User: What is the target, and where does the binder sit on it?

Expert: It is a two-component response regulator from Erythrobacteraceae, possibly a single domain of it. The binder, a nanobody, sits against several helices and a loop, on a surface mixing charged and nonpolar side chains. Every structure and binding effect discussed here is computed, not measured.

User: The target sequence is: MKRIMVVDDEALVLFDLVMTVEDLGYEVFCDSISVPDALECLGDDCPDAALLDIDVGGTLVWPLARVLKERGCPIAFVSANGAHQELKGEFADAGFIDKPASSDQIGMTLERLLGTAQVEPQAIAARA

The starting nanobody is: QVQLQESGGGLVQAGGSLRLSCAASGNIRRISWMGWYRQAPGKEREFVAGIFDSGSTNYADSVKGRFTISRDNAKNTVYLQMNSLKPEDTAVYYCAVDALSPSSPTQYTEYWGQGTQVTVSS

The predicted pose of the binder on its target:
């Protein structure tokens, strides 16, 4: 089962994202309302993908995003603000979902991100 | 407080080389990432190169093969070796770091330098 990190400082938005990710058949790995909590939960681990708000409680997410990028974790940003210069260069390969995010947008984005990551054949047949 | 000091900018002819340095000082516990952005007149700031404390690097497509980023963790310093310079590389180059400090021991904060001018004449 693919493990998805989710970070958003708005508790109701985070809850909706978590429920959507689980309804799509993924496991939520480290749902957090702050960058420090996300970094602590992440530890040395590497999720299969991450959904990140950009402005997390007045702190920009870039340090966390850089750690994830170094570990090869595909990222999509879920934000009301797509004007950040980092999205045009440093994170140009990342996904972007405008808030409010629909379950269809989240599903299509995660399929694309996980399709670019290595997919173990056993994950496809895991119901046995 | 974390402070960044850039140096090494200047005027150079096309095809030439420059080496930028950026030293981070102040109350620093750890630096996870260091990098360079640049801003040309009338343009938005753009990513140039980044380097993690592991040594992993990434580059903008426009500078791959010409620029090399490196860091000296003992000196908290990042370097940008710029070779085969073109007039299009003319910009103010900004250093950035993600750092922990005693006042923010679990939260990396992004710090920026004041910039150094690089001018490449044709």
């Amino acid at each position: 089962m693919k493990r998805i990190m989710v970070v958003d400082d708005e508790a109701l938005v985070l809850f909706d994202l978590v429920m959507t990710v689980e309804d799509l058949g993924y496991e939520v790995f480290c749902d957090s309302i702050s960058v420090p909590d996300a970094l602590e939960c992440l530890g040395d681990d590497c999720p299969d993908a991450a959904l990140l708000d950009i402005d997390v409680g007045g702190t920009l997410v870039w340090p966390l995003a850089r750690v994830l990028k170094e570990r090869g974790c595909p990222i999509a940003f879920v934000s009301a603000n797509g004007a950040h210069q980092e999205l045009k260069g440093e994170f140009a390969d990342a996904g972007f979902i405008d808030k409010p995010a629909s379950s269809d947008q989240i599903g299509m984005t995660l399929e694309r991100l996980l399709g670019t990551a290595q997919v173990e054949p056993q994950a496809i047949a895991a119901r046995a | 407080q974390v402070q960044l000091q850039e140096s090494g900018g200047g005027l150079v002819q096309a095809g030439g080389s420059l080496r930028l340095s950026c030293a981070a000082s102040g109350n620093i516990r750890r630096i996870s990432w260091m990098g360079w952005y640049r801003q040309a007149p009338g343009k938005e700031r753009e990513f140039v190169a980044g380097i993690f404390d592991s040594g992993s690097t990434n580059y903008a497509d426009s500078v791959k093969g010409r620029f090399t980023i490196s860091r000296d963790n003992a000196k908290n310093t990042v370097y940008l070796q710029m070779n085969s310079l073109k007039p299009e590389d003319t910009a103010v180059y900004y250093c950035a770091v993600d750092a922990l400090s005693p006042s923010s021991p679990t939260q990396y904060t992004e710090y920026w330098g004041q910039g150094t001018q690089v001018t490449v004449s044709s």

Numbering is sequential along each chain, not an antibody scheme. Each mutant is built on the incumbent, the best design so far. Is R30S/S101L/T106S an improvement or a regression over the start?

Expert: A predicted regression. The binder's Arg30 in CDR1 and Ser101 in CDR3 have no steady target contact, and its Thr106 in CDR3 only grazes the target's Pro36 and Leu39. The mutant has no reliable pose, which such sparse contacts don't explain.

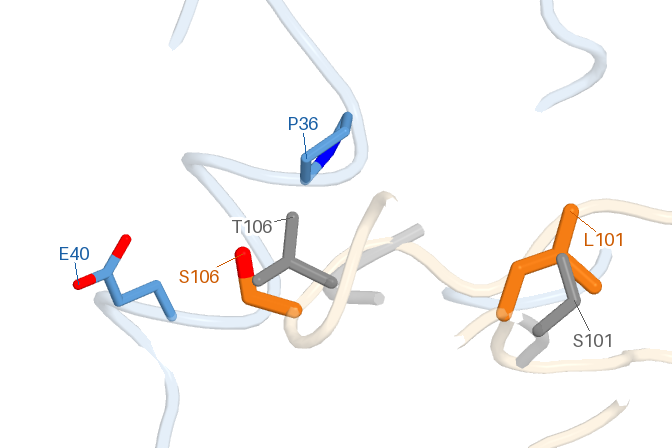
T106S and S101L near target Pro36 and Glu40, with old side chains gray, new ones orange and target residues blue. Each close-up shows one of several predicted models, with close polar atoms joined by dashes; the text counts only contacts that most of the models share.

User: How does W33E/E110W look for binding?

Expert: Very poor; predicted binding deteriorates sharply. The binder's Trp33 in CDR1 lies against the target's Arg66, and its Glu110 in CDR3 forms a salt bridge with that arginine. The mutant cannot be placed confidently, plausibly because exchanging ring and acid disrupts both interactions.

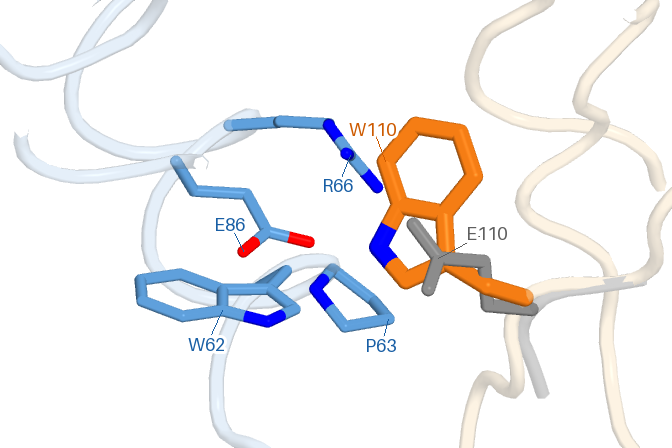
E110W overlaid on the earlier pose, with target Trp62, Pro63, Arg66 and Glu86.

User: Does F52R/N58S/Y108F help or hurt?

Expert: It is predicted to hurt badly, leaving no convincing pose. The binder's Phe52 in CDR2 rests on the target's Arg66 and Glu70, Asn58 brushes target Lys69, and Tyr108 in CDR3 covers target Pro63. An arginine beside Arg66 may be repelled, though the replacements aren't separated.

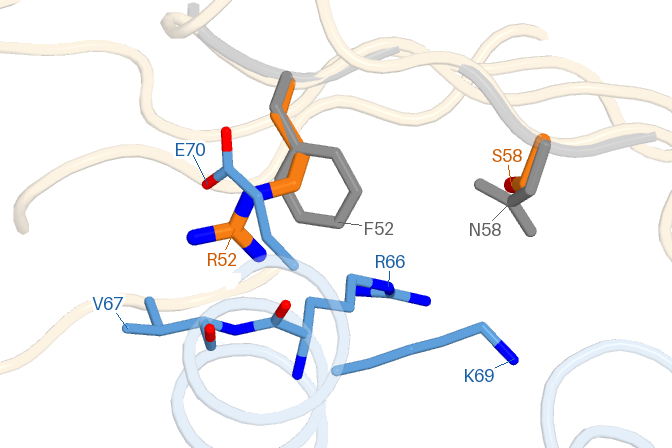
F52R and N58S overlaid on the earlier pose, with target Arg66, Val67, Lys69 and Glu70.

User: Describe how D98E/Y108L/E110D binds compared with the incumbent.

Expert: Far more weakly, in the prediction, with no settled pose. The binder's Asp98 in CDR3 and Glu110 both form salt bridges to target Arg66, while Asp98 and Tyr108 contact target Pro63. Both charges survive, so the acids' reach may matter, but the leucine confounds that reading.

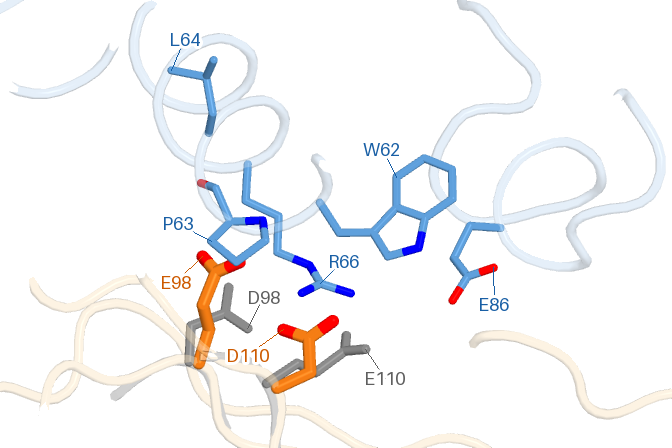
E110D and D98E overlaid on the earlier pose, with target Trp62, Pro63, Leu64, Arg66 and Glu86.

User: Is D98V/T106V an improvement or a regression?

Expert: A large predicted regression, without a trustworthy pose. Valine cannot reproduce the salt bridge from binder Asp98 to target Arg66. That seems a likelier cause than losing the hydroxyl of binder Thr106, which hardly meets the target.

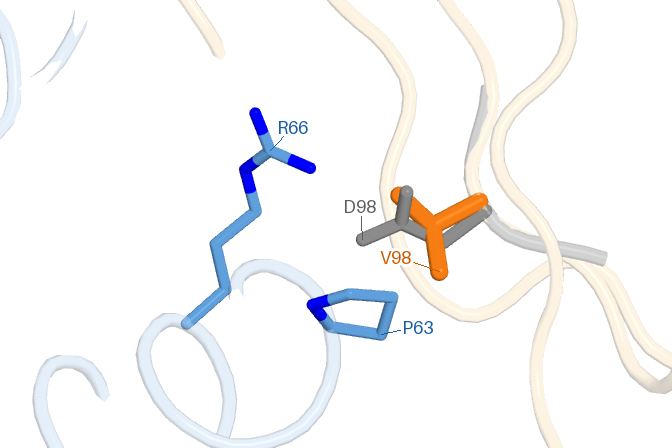
D98V overlaid on the earlier pose, with target Pro63 and Arg66.

User: How does F52Y/Y108F look?

Expert: Promising: predicted binding improves, and this mutant becomes the incumbent. Binder Tyr52 keeps the ring contacts with target Arg66 and Glu70 and adds a hydrogen bond to Arg66's backbone. Binder Phe108 only skims target Leu39 and Pro63, where tyrosine sat against Pro63. The new hydrogen bond is the likelier source of the gain, though it isn't isolated.

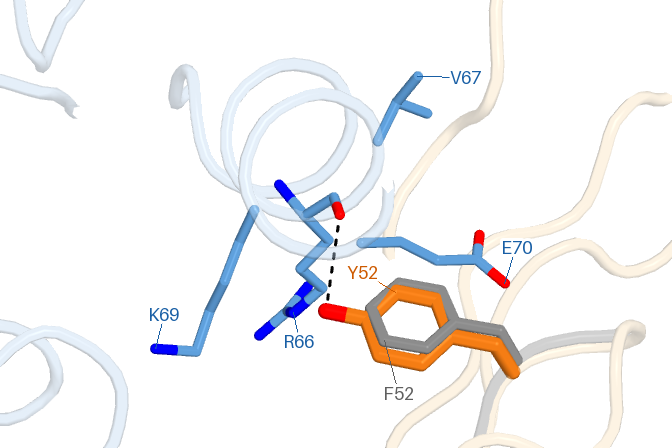
F52Y with target Arg66, Val67, Lys69 and Glu70.

User: Does W33F/T106N help or hurt?

Expert: It hurts, by the prediction. Binder Phe33 still lies against target Arg66. Binder Asn106 grazes target Pro36 and Leu39, as threonine did, but no longer Glu40.

Elsewhere, binder Tyr37 gains a hydrogen bond to Arg66, binder Ser54 gains packing and a backbone hydrogen bond with target Glu70, and binder Asp53 no longer crowds that like charge. However, Tyr52 loses its hydrogen bond to Arg66's backbone. Perhaps the smaller ring at 33 lets the interface shift at a net cost.

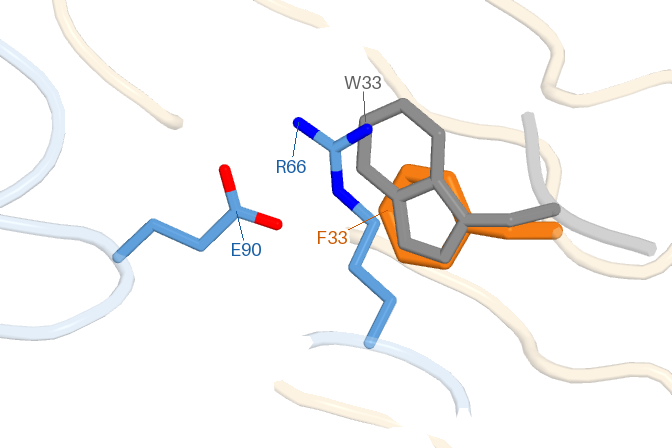
W33F with target Arg66 and Glu90.

User: Describe how D98L/Q107S binds compared with the incumbent.

Expert: It is modelled as binding far more weakly, with its placement uncertain. Leucine removes the charge that binder Asp98 offers target Arg66, and serine shortens binder Gln107, which leans on target Pro36. Either loss could contribute.

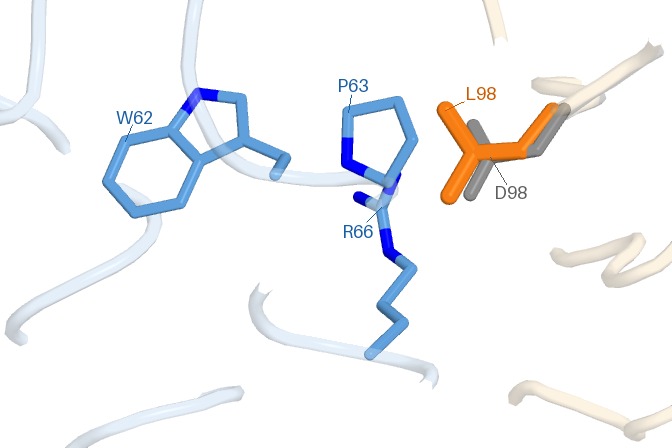
D98L overlaid on the earlier pose, with target Trp62, Pro63 and Arg66.

User: Is W33Y/D98N an improvement or a regression?

Expert: A steep computed regression, with no dependable pose. Binder Trp33 and Asp98 both engage target Arg66. Asparagine keeps aspartate's shape without its charge, suggesting that shape is insufficient, although the smaller ring at 33 may share the blame.

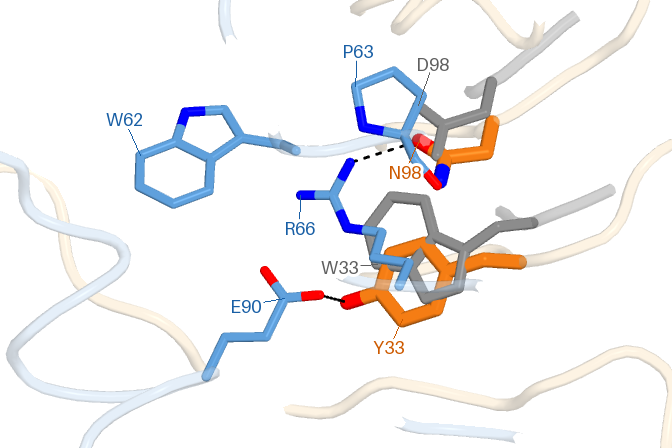
D98N and W33Y with target Trp62, Pro63, Arg66 and Glu90.

User: How does Y52R/S56T/D98G look?

Expert: Very poor; predicted binding falls heavily and no clear pose emerges. The binder gives up Tyr52's ring and hydroxyl and Asp98's carboxylate, all directed at target Arg66, and puts a positive charge nearby. Binder Ser56 in CDR2 only brushes target Glu70, so it probably matters less.

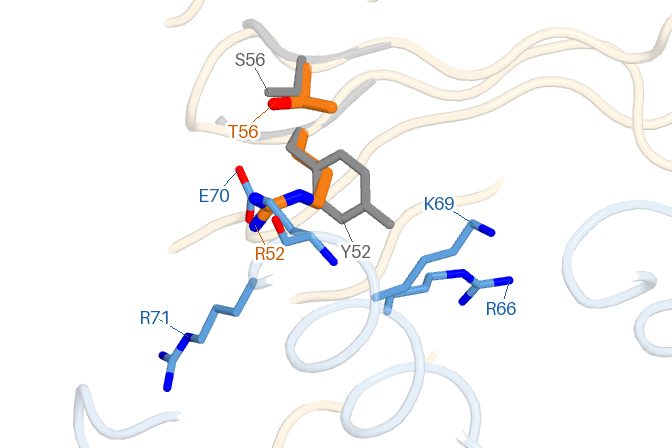
Y52R and S56T overlaid on the earlier pose, with target Arg66, Lys69, Glu70 and Arg71.

User: Does S56G/F108S help or hurt?

Expert: It is expected to hurt greatly, and the pose is unresolved. Binder Ser56 merely skims target Glu70, and binder Phe108 skims target Leu39 and Pro63, so the contacts hardly explain the size of the loss. Serine may be too small and polar for that nonpolar patch, or glycine may loosen CDR2.

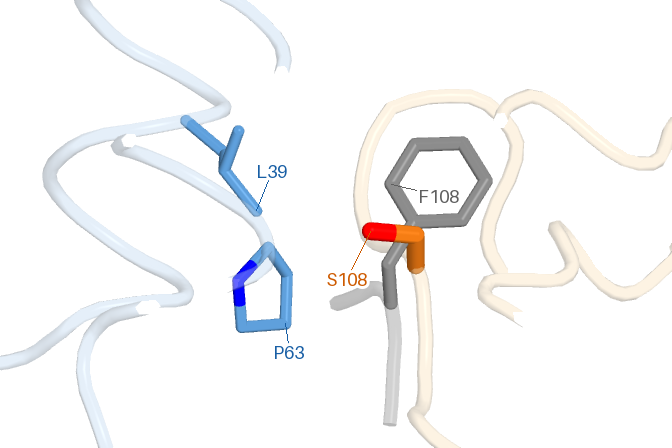
F108S with target Leu39 and Pro63.

User: Describe how D53Q/T106N/F108L binds compared with the incumbent.

Expert: Far more tightly, in the prediction, making it the new incumbent. Binder Asp53 in CDR2 sat near the like-charged target Glu70; neutral Gln53 makes no steady contact, presumably relieving repulsion. Binder Asn106 now packs against target Pro36 and Glu40, and Leu108 settles onto target Pro63, where their predecessors made only glancing contact. Binder Gln107 loses its contact with Pro36.

No single replacement can take the credit. Asn106 and Leu108 each appeared in an earlier losing mutant, so accompanying replacements evidently matter.

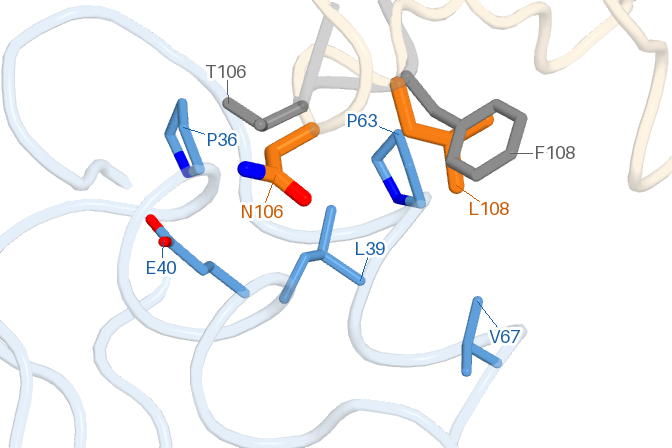
T106N and F108L with target Pro36, Leu39, Glu40, Pro63 and Val67.

User: Is D98E/N106Q/L108V an improvement or a regression?

Expert: A major predicted regression, lacking a credible pose. Binder Asp98, paired with target Arg66, and binder Asn106, against target Pro36 and Glu40, each grow by a carbon. Binder Leu108, on target Pro63, shrinks by one. The chemistry is conserved, so fit may be the problem.

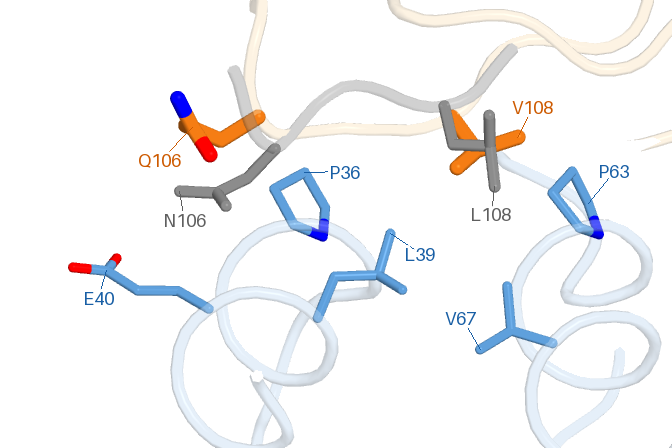
N106Q and L108V overlaid on the earlier pose, with target Pro36, Leu39, Glu40, Pro63 and Val67.

User: How does Y52F/S54V/D98T look?

Expert: Very poor; computed binding drops sharply, with no firm pose. The binder loses the groups behind Tyr52's hydrogen bond to the backbone of target Arg66, Ser54's hydrogen bond to target Glu70, and Asp98's salt bridge. The starting design tolerates Phe52, so that replacement alone is unlikely to explain it.

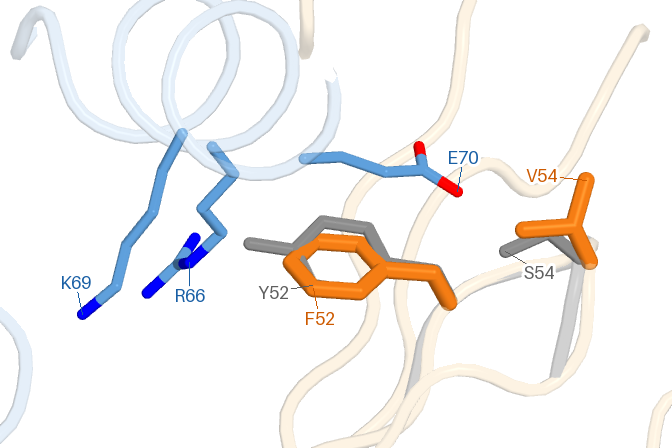
Y52F and S54V overlaid on the earlier pose, with target Arg66, Lys69 and Glu70.

User: Does W33Y/Y52H help or hurt?

Expert: The prediction is that it hurts severely, leaving the placement in doubt. Binder Trp33 and Tyr52 both lie against target Arg66. Smaller rings probably cover it less well, and histidine may not reach its backbone. With both acids intact, this suggests salt bridges alone are not enough.

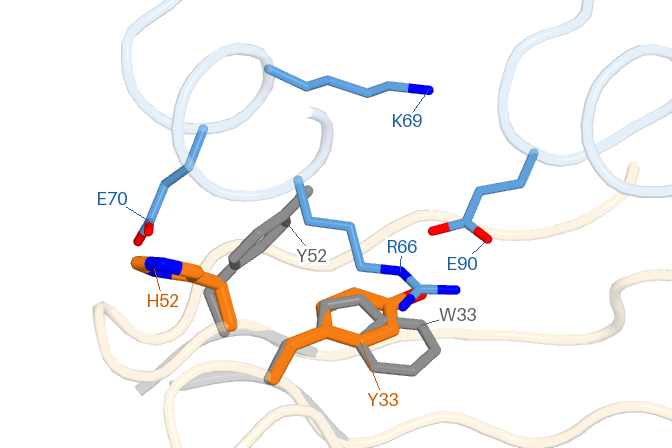
Y52H and W33Y overlaid on the earlier pose, with target Arg66, Lys69, Glu70 and Glu90.

User: Describe how N106Y/L108N/E110Y binds compared with the incumbent.

Expert: It is predicted to bind far more weakly and has no reliable pose. Tyrosine adds bulk where binder Asn106 meets target Pro36 and Glu40, and asparagine makes the contact with target Pro63 polar. Replacing binder Glu110 removes a like charge near target Glu86, but also a salt bridge to target Arg66. Any of these could contribute.

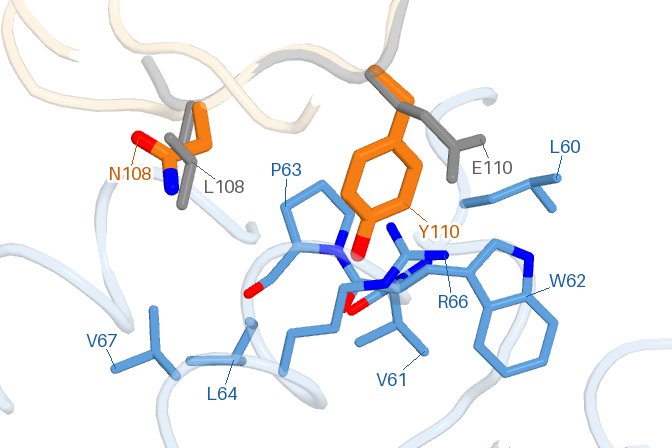
E110Y and L108N overlaid on the earlier pose, with target Leu60, Val61, Trp62, Pro63, Leu64, Arg66 and Val67.

User: Which design is best overall?

Expert: The one carrying F52Y/D53Q/T106N/Y108L relative to the start. Its predicted binding is far better, and its modelled interface is confident.

Its sequence is: QVQLQESGGGLVQAGGSLRLSCAASGNIRRISWMGWYRQAPGKEREFVAGIYQSGSTNYADSVKGRFTISRDNAKNTVYLQMNSLKPEDTAVYYCAVDALSPSSPNQLTEYWGQGTQVTVSS

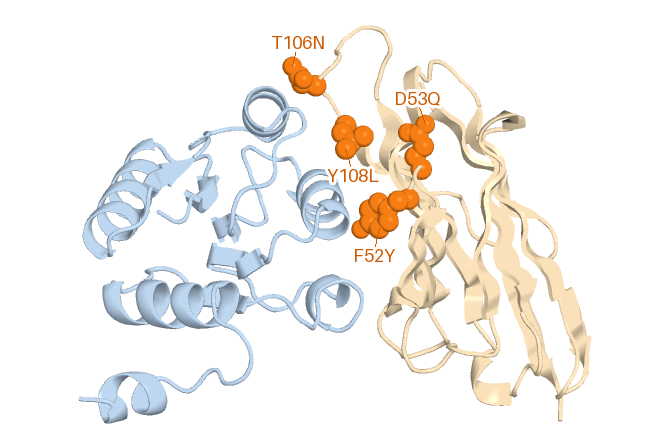
The final complex, with the target pale blue, the binder pale orange and side chains that differ from the start as orange spheres.

User: What does this target want from a binder?

Expert: The predictions favor surrounding the target's Arg66 with aromatic rings and acids: binder Trp33 and Tyr52 against it, Tyr52 hydrogen-bonding to its backbone, and Asp98 and Glu110 forming salt bridges. Near target Glu70, they favor the hydrogen bond from binder Ser54 and a neutral residue at 53. In CDR3, they favor Leu108 on target Pro63 and a compact polar Asn106 against target Pro36 and Glu40.

The binder's framework also takes part, though no mutant probes it. Tyr37 hydrogen-bonds to target Glu90, Arg45 pairs with target Glu86, Glu44 contacts target Gln85, and Phe47 covers target Gly89 and Glu90.

The predictions argue against replacing Asp98 or Glu110, even with the other acid, and against smaller rings at 33, arginine or histidine at 52, and small or strongly polar side chains at 108. Because replacements always come in groups here, each preference remains an inference.